# Designing a nanobody against an HD domain-containing protein

The target is an HD domain-containing protein from Bacteroidales: MINEALKNYISTAILSQYDNFDKGHDRRHIDHVITESLTLAQAYDVDKNMVYTIAAYHDIGIPRGRKEHHIFSGEILAADHHLRQWFTEEQITTMCEAIEDHRASSKNPPRTIYGCIVAEADREISVETTLKRTLQFGLNNYPDESFEFHLQRAIKHLNDKYAEGGYLKLYLHSEANERGLAELRTLIADKEKLMERLKILFENELNQRSF

The starting nanobody, numbered sequentially along its chain: QVQLQESGGGLVQAGGSLRLSCAASGNIKGLDLMGWYRQAPGKERELVASIFGPTVINYADSVKGRFTISRDNAKNTVYLQMNSLKPEDTAVYYCAARSPSRVRGRFTDEEQYDYWGQGTQVTVSS

Folding the sequences together gives this model.
Amino acid sequence: MINEALKNYISTAILSQYDNFDKGHDRRHIDHVITESLTLAQAYDVDKNMVYTIAAYHDIGIPRGRKEHHIFSGEILAADHHLRQWFTEEQITTMCEAIEDHRASSKNPPRTIYGCIVAEADREISVETTLKRTLQFGLNNYPDESFEFHLQRAIKHLNDKYAEGGYLKLYLHSEANERGLAELRTLIADKEKLMERLKILFENELNQRSF
Amino acid sequence: QVQLQESGGGLVQAGGSLRLSCAASGNIKGLDLMGWYRQAPGKERELVASIFGPTVINYADSVKGRFTISRDNAKNTVYLQMNSLKPEDTAVYYCAARSPSRVRGRFTDEEQYDYWGQGTQVTVSS
């Protein structure tokens, strides 16, 4: 059961800030991560108020810089005096650590179960969404590069992060994430099919941007 | 009540290998965190490796690249494969597990573990 006063504070002071974030990190994404975090938490004897708070704050630091947003988000949580109404300093430290540990590119595993929960909930692995996001990143950041550049960049990124031995890790047994990753890995291993799917999605993305 | 029984210890020459096993029995439903600790004579007990779920694994710096922790959920057994053994690895090795109802703190903190085995001696000769 989530404390009502805590929920009201976070909804008005924290969740409202996401309304101006980019698609993929906006209020909709945060609500998904909150819901999934609380679902995953049912399998563990954890503090649900902490789970809720971690999920709510995990991306709040993006306006300070996307590359290190996990650090900034933890700093914002740790500096929020209001949270001491519901949490001890030890709990604040634990939540800060969980947020710091949530990045897919982190070289170290989460230090506590709380980091595992938010990291797993933050993973939204599906073939279509992952391929589309990979191409969109390339187009947004390298708009003057060739079609071939974008395809090769996407293939490299997909292999580096999602292929067998890639740096993305799933820390809990989320059925949806495990299934999505397995499907994505099957596609990545079939280079001809991967290229075909990427070409179709790339064409679709260019058409949408022209209009 | 959970009981942990280690096996696989013994005497081995430096450079050799051993595989430790820890079988869990009793009310083992939901044992998510398990690990190996060791204690050399005159030293404090230290973490060797821990495993939470399928992929959250930690190693002490002194054993990284040489030791591998794994688990077989069907047999409720955790393993420690020890390769390239050194005399400094000589110690009593303890299997440890956390109660499923206690989920607090860092996975590497010794106080997380409620259940401990009797220990198995590993001796590495020069």
């Amino acid at each position: 059961m989530i404390n009502e006063a805590l929920k009201n504070y976070i909804s008005t002071a924290i969740l409202s800030q996401y309304d101006n974030f980019d698609k993929g990190h906006d209020r909709r994404h945060i609500d998904h991560v909150i819901t999934e975090s609380l679902t995953l938490a049912q399998a563990y004897d954890v503090d649900k108020n902490m789970v809720y708070t971690i999920a709510a704050y995990h991306d709040i630091g993006i306006p300070r810089g996307r590359k290190e947003h996990h650090i900034f988000s933890g700093e914002i949580l740790a500096a929020d005096h209001h949270l001491r109404q519901w949490f001890t300093e030890e709990q604040i430290t634990t939540m800060c650590e969980a947020i710091e540990d949530h990045r897919a590119s982190s070289k170290n595993p989460p230090r506590t179960i709380y980091g595992c929960i938010v990291a797993e909930a933050d993973r939204e692995i599906s073939v279509e969404t992952t391929l589309k996001r990979t191409l969109q990143f390339g187009l947004n950041n390298y708009p003057d590069e060739s079609f071939e550049f974008h395809l090769q960049r996407a293939i490299k990124h997909l292999n580096d992060k999602y292929a067998e031995g890639g740096y993305l890790k799933l820390y809990l047994h989320s059925e949806a994430n495990e299934r999505g990753l397995a499907e994505l890995r099957t596609l990545i291993a079939d280079k001809e099919k991967l290229m075909e799917r990427l070409k179709i999605l790339f064409e679709n993305e260019l058409n949408q941007r022209s209009f | 009540q959970v009981q942990l029984q280690e096996s696989g210890g013994g005497l081995v020459q430096a450079g050799g290998s051993l595989r430790l096993s820890c079988a869990a029995s009793g009310n083992i439903k939901g044992l998510d965190l398990m690990g190996w600790y060791r204690q050399a004579p005159g030293k404090e007990r230290e973490l060797v490796a821990s495993i939470f779920g399928p992929t959250v694994i930690n190693y002490a710096d002194s054993v990284k690249g040489r030791f591998t922790i794994s688990r077989d959920n069907a047999k409720n057994t955790v393993y420690l494969q020890m390769n390239s053994l050194k005399p400094e690895d000589t110690a009593v090795y303890y299997c440890a597990a956390r109660s499923p109802s206690r989920v607090r703190g860092r996975f590497t903190d010794e106080e997380q573990y409620d259940y401990w085995g009797q220990g198995t001696q590993v001796t590495v000769s020069s």

All structures and outcomes here are computed rather than measured, and real binding may differ.

## 1. Thr55Pro, Val103Ile and Arg106Tyr

In the binder's CDR2, Thr55 hydrogen-bonds to the backbone of target Leu170. In CDR3, Val103 rests against target Ile113, while Arg106 forms a salt bridge with target Glu97 and lies against the like-charged Arg111. What happens when all three are replaced?

Prediction: The combination is expected to hurt badly. The mutant has no reliable docked position, so the responsible replacement cannot be identified. The starting design remains the running best.

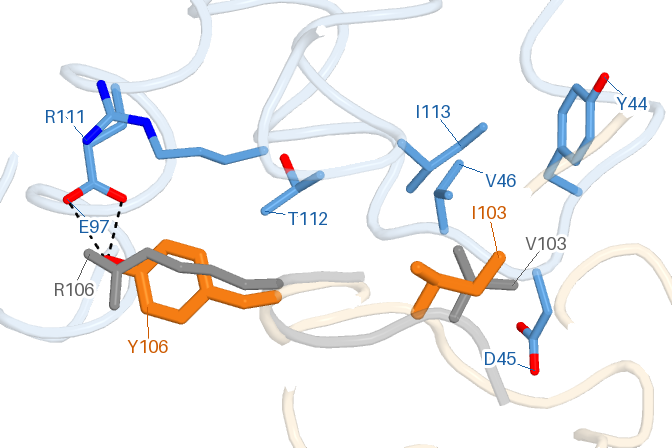
Arg106Tyr and Val103Ile near target Glu97, Arg111 and Ile113, with old side chains gray, new ones orange and target residues blue. Dashes in these pictures mark polar contacts in a single prediction; some don't hold up in repeat predictions, and the text doesn't count them.

## 2. Ser101Pro, Arg106Gly and Phe107Leu

Binder Ser101 only grazes target Asp45, and Arg106 pairs with Glu97. Phe107 makes a backbone hydrogen bond with target Arg111 and nestles against Arg111, Thr112, Ile113 and Cys116. How does CDR3 respond to a proline and two smaller residues?

Prediction: The mutant underperforms severely in silico and is dropped. Its placement is uncertain, though losing both a salt bridge and an aromatic ring is a plausible cause.

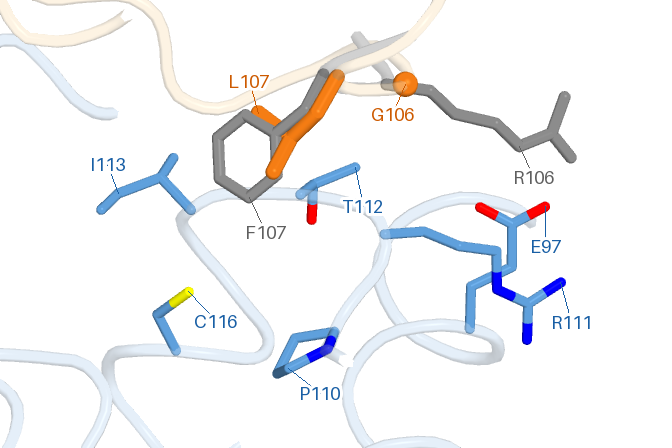
Phe107Leu and Arg106Gly with target Glu97, Arg111, Ile113 and Cys116.

## 3. Pro54Asp, Gly105Glu and Arg106Ser

Binder Pro54 leans on target His173, Gly105 brushes Arg111 and Thr112, and Arg106 supplies the salt bridge. Does the site suit a more acidic binder?

Prediction: These replacements are predicted to be strongly deleterious and are discarded. No dependable complex emerges. Adding negative charge while removing the partner of target Glu97 may contribute.

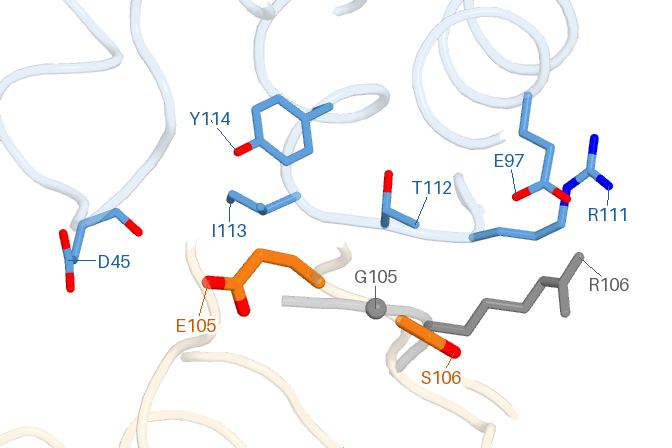
Gly105Glu and Arg106Ser near target Glu97, Arg111 and Thr112.

## 4. Thr55Pro

Binder Thr55 hydrogen-bonds to the backbone of target Leu170. What does proline do here on its own?

Prediction: It is expected to hurt greatly and is not kept. The nanobody finds no convincing position. Proline cannot donate a hydrogen bond, and this design may depend on the one it removes.

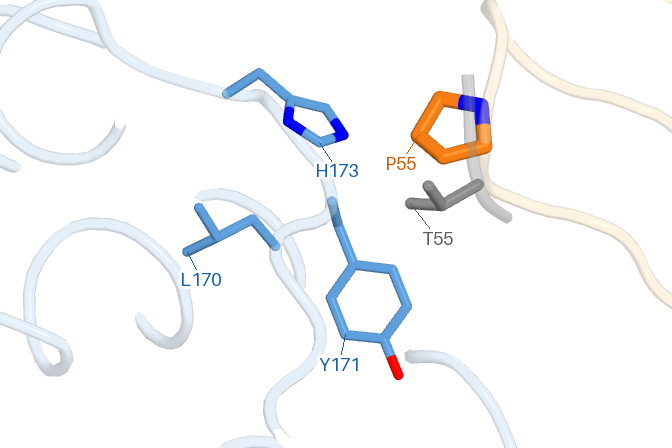
Thr55Pro beside target Leu170, Tyr171 and His173.

## 5. Phe52Tyr, Ser101Asn and Phe107Gly

Binder Phe52 sits against target Ile113, Cys116 and Leu172. Phe107 covers the target's Arg111 to Ile113 stretch and Cys116, while Ser101 skims Asp45. What follows if one ring gains a hydroxyl and the other disappears?

Prediction: The mutant underperforms by a wide margin in silico and is set aside. Its docking is unresolved. Poorer coverage of the hydrophobic patch around target Ile113 is a reasonable guess.

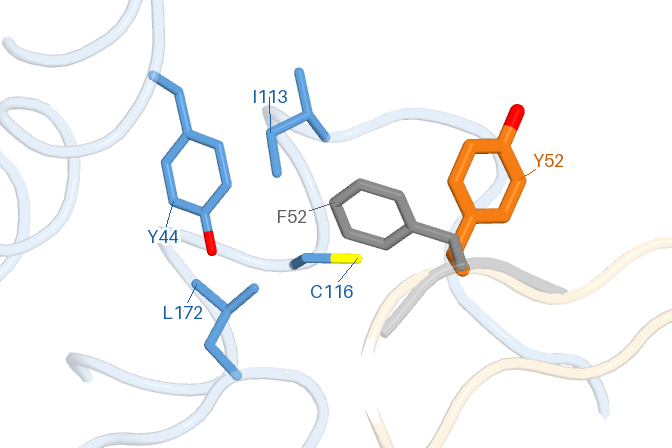
Phe52Tyr with target Ile113, Cys116 and Leu172.

## 6. Arg106Tyr

Binder Arg106 is attracted to target Glu97 but sits close to the positive Arg111. Is a neutral aromatic residue a good trade?

Prediction: The trade is predicted to be highly deleterious, leaving the running best unchanged. There is no trustworthy binding mode, which suggests that the starting design relies on its salt bridge.

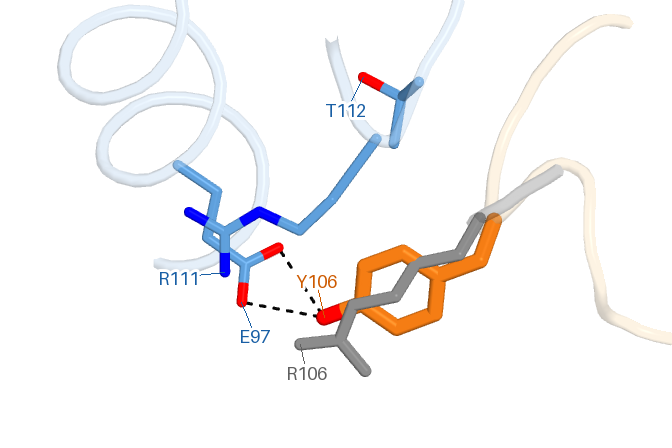
Arg106Tyr near target Glu97, Arg111 and Thr112.

## 7. Ile57Thr, Ser101Pro and Val103Thr

Binder Ile57 in CDR2 lightly touches target Pro109, Ser101 does the same to Asp45, and Val103 meets Ile113. How do two polar side chains and a proline fare?

Prediction: Together they are expected to hurt substantially and are rejected. The mutant cannot be placed with confidence. A hydroxyl against the nonpolar target Ile113 could be costly, but that replacement is not isolated.

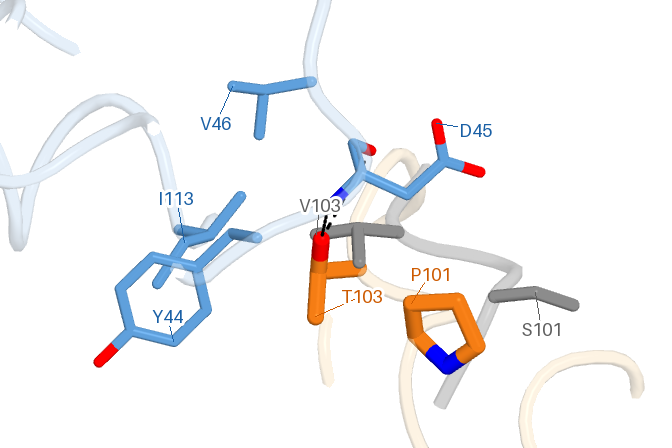
Val103Thr and Ser101Pro near target Tyr44, Asp45 and Ile113.

## 8. Gly53Leu and Pro100Ile

Neither binder Gly53 in CDR2 nor Pro100 in CDR3 makes lasting contact with the target. What does extra hydrophobic bulk do?

Prediction: The mutant underperforms in silico, so the starting design stays. Leu53 only brushes target Tyr44, Tyr171 and Leu172, and Ile100 grazes Tyr44. Binder Thr55 shifts its hydrogen bond from Leu170 to the backbone of Tyr171 and rests against that residue. The bulk seems to displace CDR2 without seating firmly.

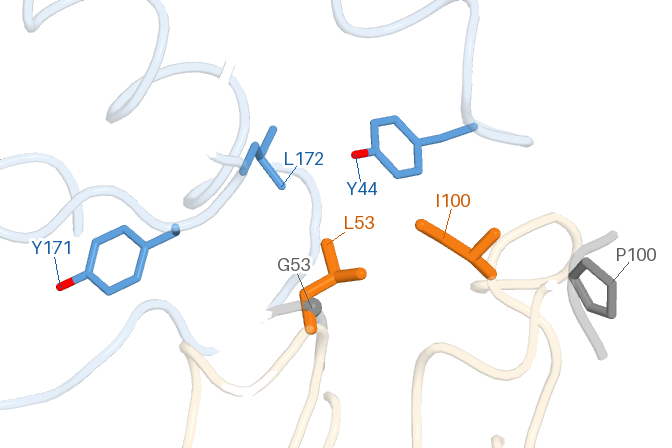
Gly53Leu and Pro100Ile with target Tyr44, Tyr171 and Leu172.

## 9. Asn58His

Binder Asn58 in CDR2 makes only glancing contact with target Pro109. How does histidine compare?

Prediction: Asn58His is predicted to be beneficial, and the mutant becomes the running best. His58 hydrogen-bonds to the backbone of target Pro109 and Pro110 and lies against Pro109, which binder Val56 leaves. Histidine probably suits this loop because it offers both a donor for exposed carbonyls and a flat face for a proline ring.

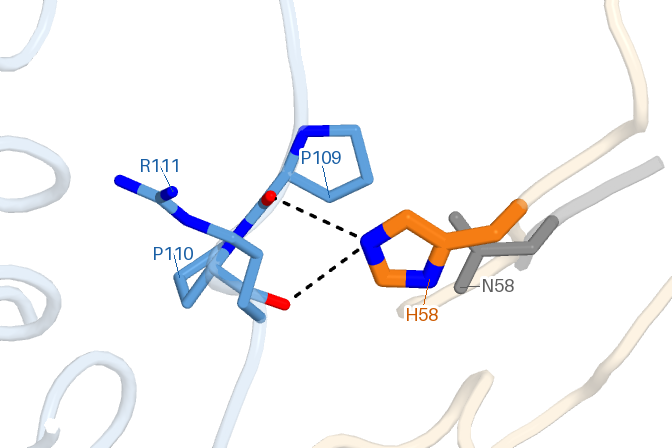
Asn58His beside target Pro109, Pro110 and Arg111.

## 10. Pro100Ile and Val103Ile

In the running best, neither binder Pro100 nor Val103 holds a steady contact with the target. What do two isoleucines change?

Prediction: The pair is expected to help and is carried forward. Ile100 settles against target Tyr44, while Ile103 reaches Ile113 and forms a backbone hydrogen bond with Asp45. The larger side chains likely fill space beside these hydrophobic residues, though their separate effects are unknown.

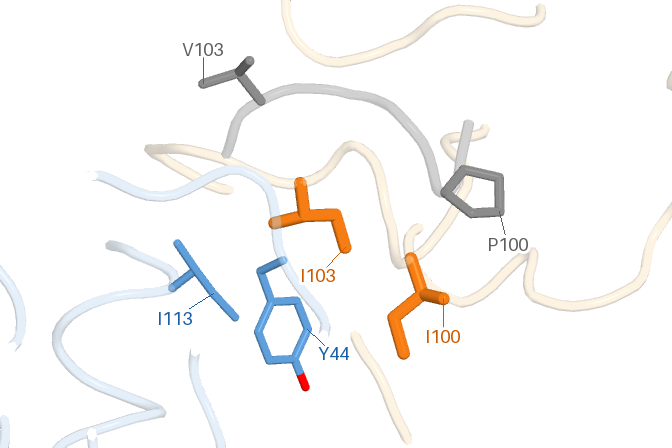
Val103Ile and Pro100Ile with target Tyr44 and Ile113.

## 11. Gly53Leu and Arg106Tyr

Binder Gly53 still has no stable contact. Arg106 pairs with target Glu97, near Arg111 and against Thr112. How do leucine and tyrosine fare in this background?

Prediction: The mutant underperforms in silico and is not retained. Leu53 meets target Leu172, and Tyr106 hydrogen-bonds to Glu97 while lying against Glu97, Arg111 and Thr112. These contacts look reasonable and do not explain the result, although the salt bridge is gone.

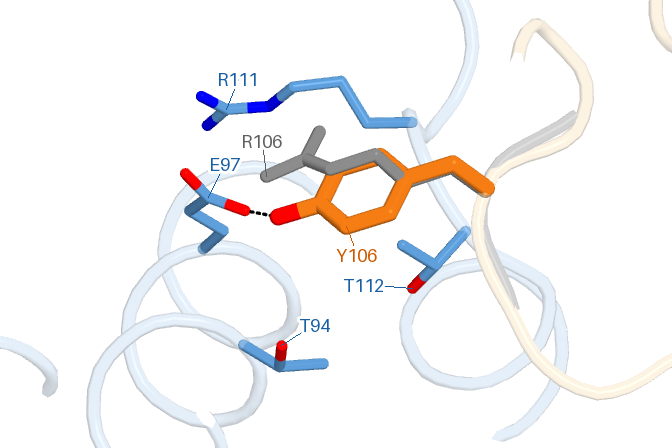
Arg106Tyr among target Thr94, Glu97, Arg111 and Thr112.

## 12. Gly53Leu, Thr55Pro and Arg98Gly

Binder Thr55 bonds to the backbone of target Leu170, whereas Gly53 and CDR3's Arg98 have no persistent contacts. What is the effect of replacing them together?

Prediction: This mutant outperforms the running best in silico and takes its place. Leu53 rests on target Leu172, and Pro55 on Lys169 and Tyr171, while Gly98 makes no steady contact. The backbone of binder Pro54 now hydrogen-bonds to target His173, Ile103 adds Tyr44, and Phe52 loses Cys116. Proline was harmful alone in the starting design, so its new surroundings probably let packing substitute for threonine's hydrogen bond.

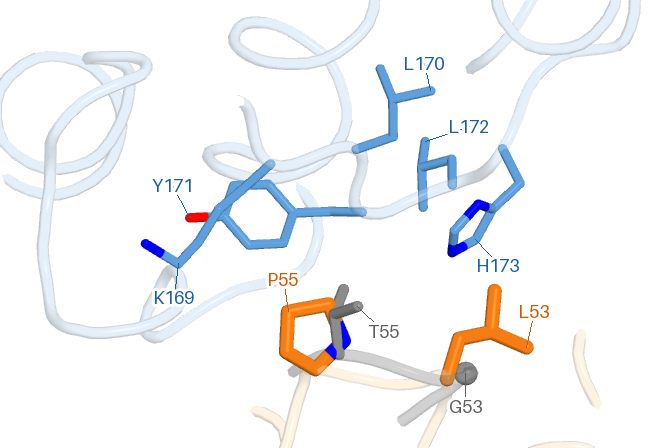
Thr55Pro and Gly53Leu along target Lys169, Tyr171, Leu172 and His173.

## 13. Asp32Asn, Ile57Thr and Arg106Tyr

Binder Asp32 in CDR1 has no regular target contact, Ile57 skims Pro109, and Arg106 keeps its salt bridge with Glu97. What comes of removing both charges and making position 57 polar?

Prediction: The set is predicted to be beneficial and joins the running best. Tyr106 hydrogen-bonds to target Glu97 and lies along Glu97, Arg111 and Thr112. Asn32 and Thr57 add no contacts, and binder His58 slips off Pro109. Tyrosine can engage the acid without repelling Arg111, but it made the same contacts in mutant 11, so the gain probably depends on other replacements too.

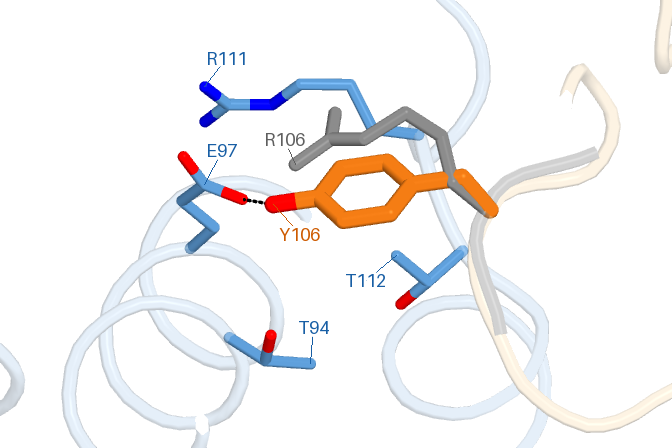
Arg106Tyr with target Thr94, Glu97, Arg111 and Thr112.

## 14. Ile103Arg

Binder Ile103 contacts target Tyr44 and Ile113, and shares a backbone hydrogen bond with Asp45. With that acid nearby, how does arginine do?

Prediction: Arginine is expected to hurt, so isoleucine stays. Arg103 merely grazes target Met50 and Tyr114, and binder Arg104 loses Asp45. Binder Phe52 gains Ile113 and Leu172, and His58 regains Pro109, apparently without compensating. A long, charged side chain seems a poor fit for this hydrophobic spot.

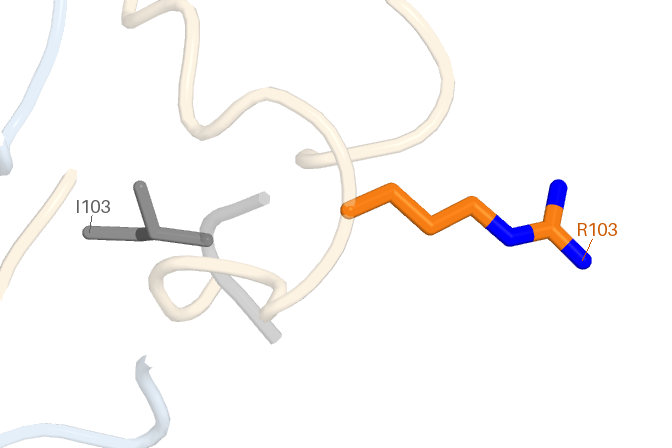
Ile103Arg, with no target residue close enough to be drawn.

## 15. Pro55Ala and His58Asn

Binder Pro55 lies against target Tyr171, while His58 bonds to the backbone of Pro110 and leans on Arg111. What do smaller side chains do here?

Prediction: The pair is predicted to be deleterious and is dropped. Ala55 has no steady contact, and Asn58 only brushes target Pro110 and Arg111. Binder Leu53 leaves Leu172 and His173, and Pro54 loses its hydrogen bond. Phe52 gains Ile113 and Leu172, and Pro54 meets Tyr171, but CDR2 appears less well anchored overall.

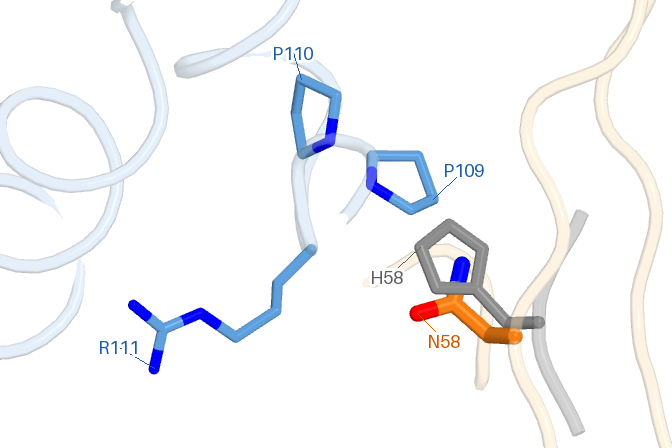
His58Asn near target Pro109, Pro110 and Arg111.

## What the predictions favor

The best design overall is mutant 13, which far outperforms the start in silico and has a confidently modelled interface. It carries Asp32Asn, Gly53Leu, Thr55Pro, Ile57Thr, Asn58His, Arg98Gly, Pro100Ile, Val103Ile and Arg106Tyr.

Its sequence is: QVQLQESGGGLVQAGGSLRLSCAASGNIKGLNLMGWYRQAPGKERELVASIFLPPVTHYADSVKGRFTISRDNAKNTVYLQMNSLKPEDTAVYYCAAGSISRIRGYFTDEEQYDYWGQGTQVTVSS

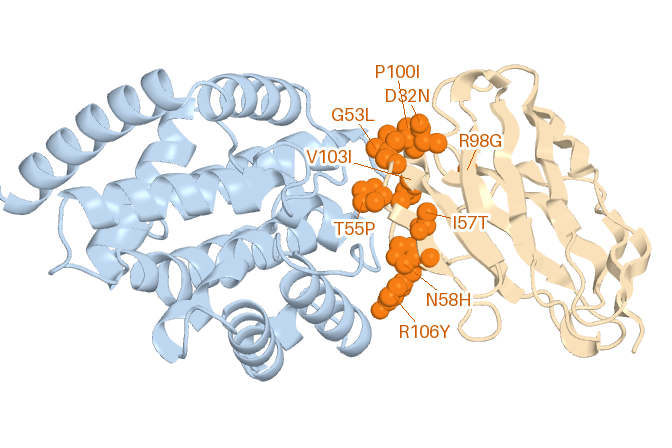
The final complex, with the target pale blue, the binder pale orange and side chains that differ from the start as orange spheres.

In CDR2, the predictions favor nonpolar residues at binder positions 53 to 56, here leucine, two prolines and valine, against target Tyr171 to His173 and Pro109. They also favor histidine at 58, which donates a hydrogen bond to the target's Pro110 backbone and is the only replacement shown to help alone.

In CDR3, they favor isoleucines at binder positions 100 and 103 against target Tyr44 and Ile113. Position 106 suits a partner for target Glu97: arginine in the early designs, or tyrosine once other replacements are present. Binder Phe107 covers target Arg111 to Ile113 and Cys116, and backbone hydrogen bonds from Ile103, Gly105 and Phe107 tie the loop to the target.

The predictions disfavor arginine at binder position 103 and shrinking positions 55 and 58 together. Mutants that shrink 106 or 107 also fare badly, though always alongside other changes. Avoid treating Gly53Leu, Thr55Pro or Arg106Tyr as independent improvements, since each appears in both weaker and stronger predicted designs.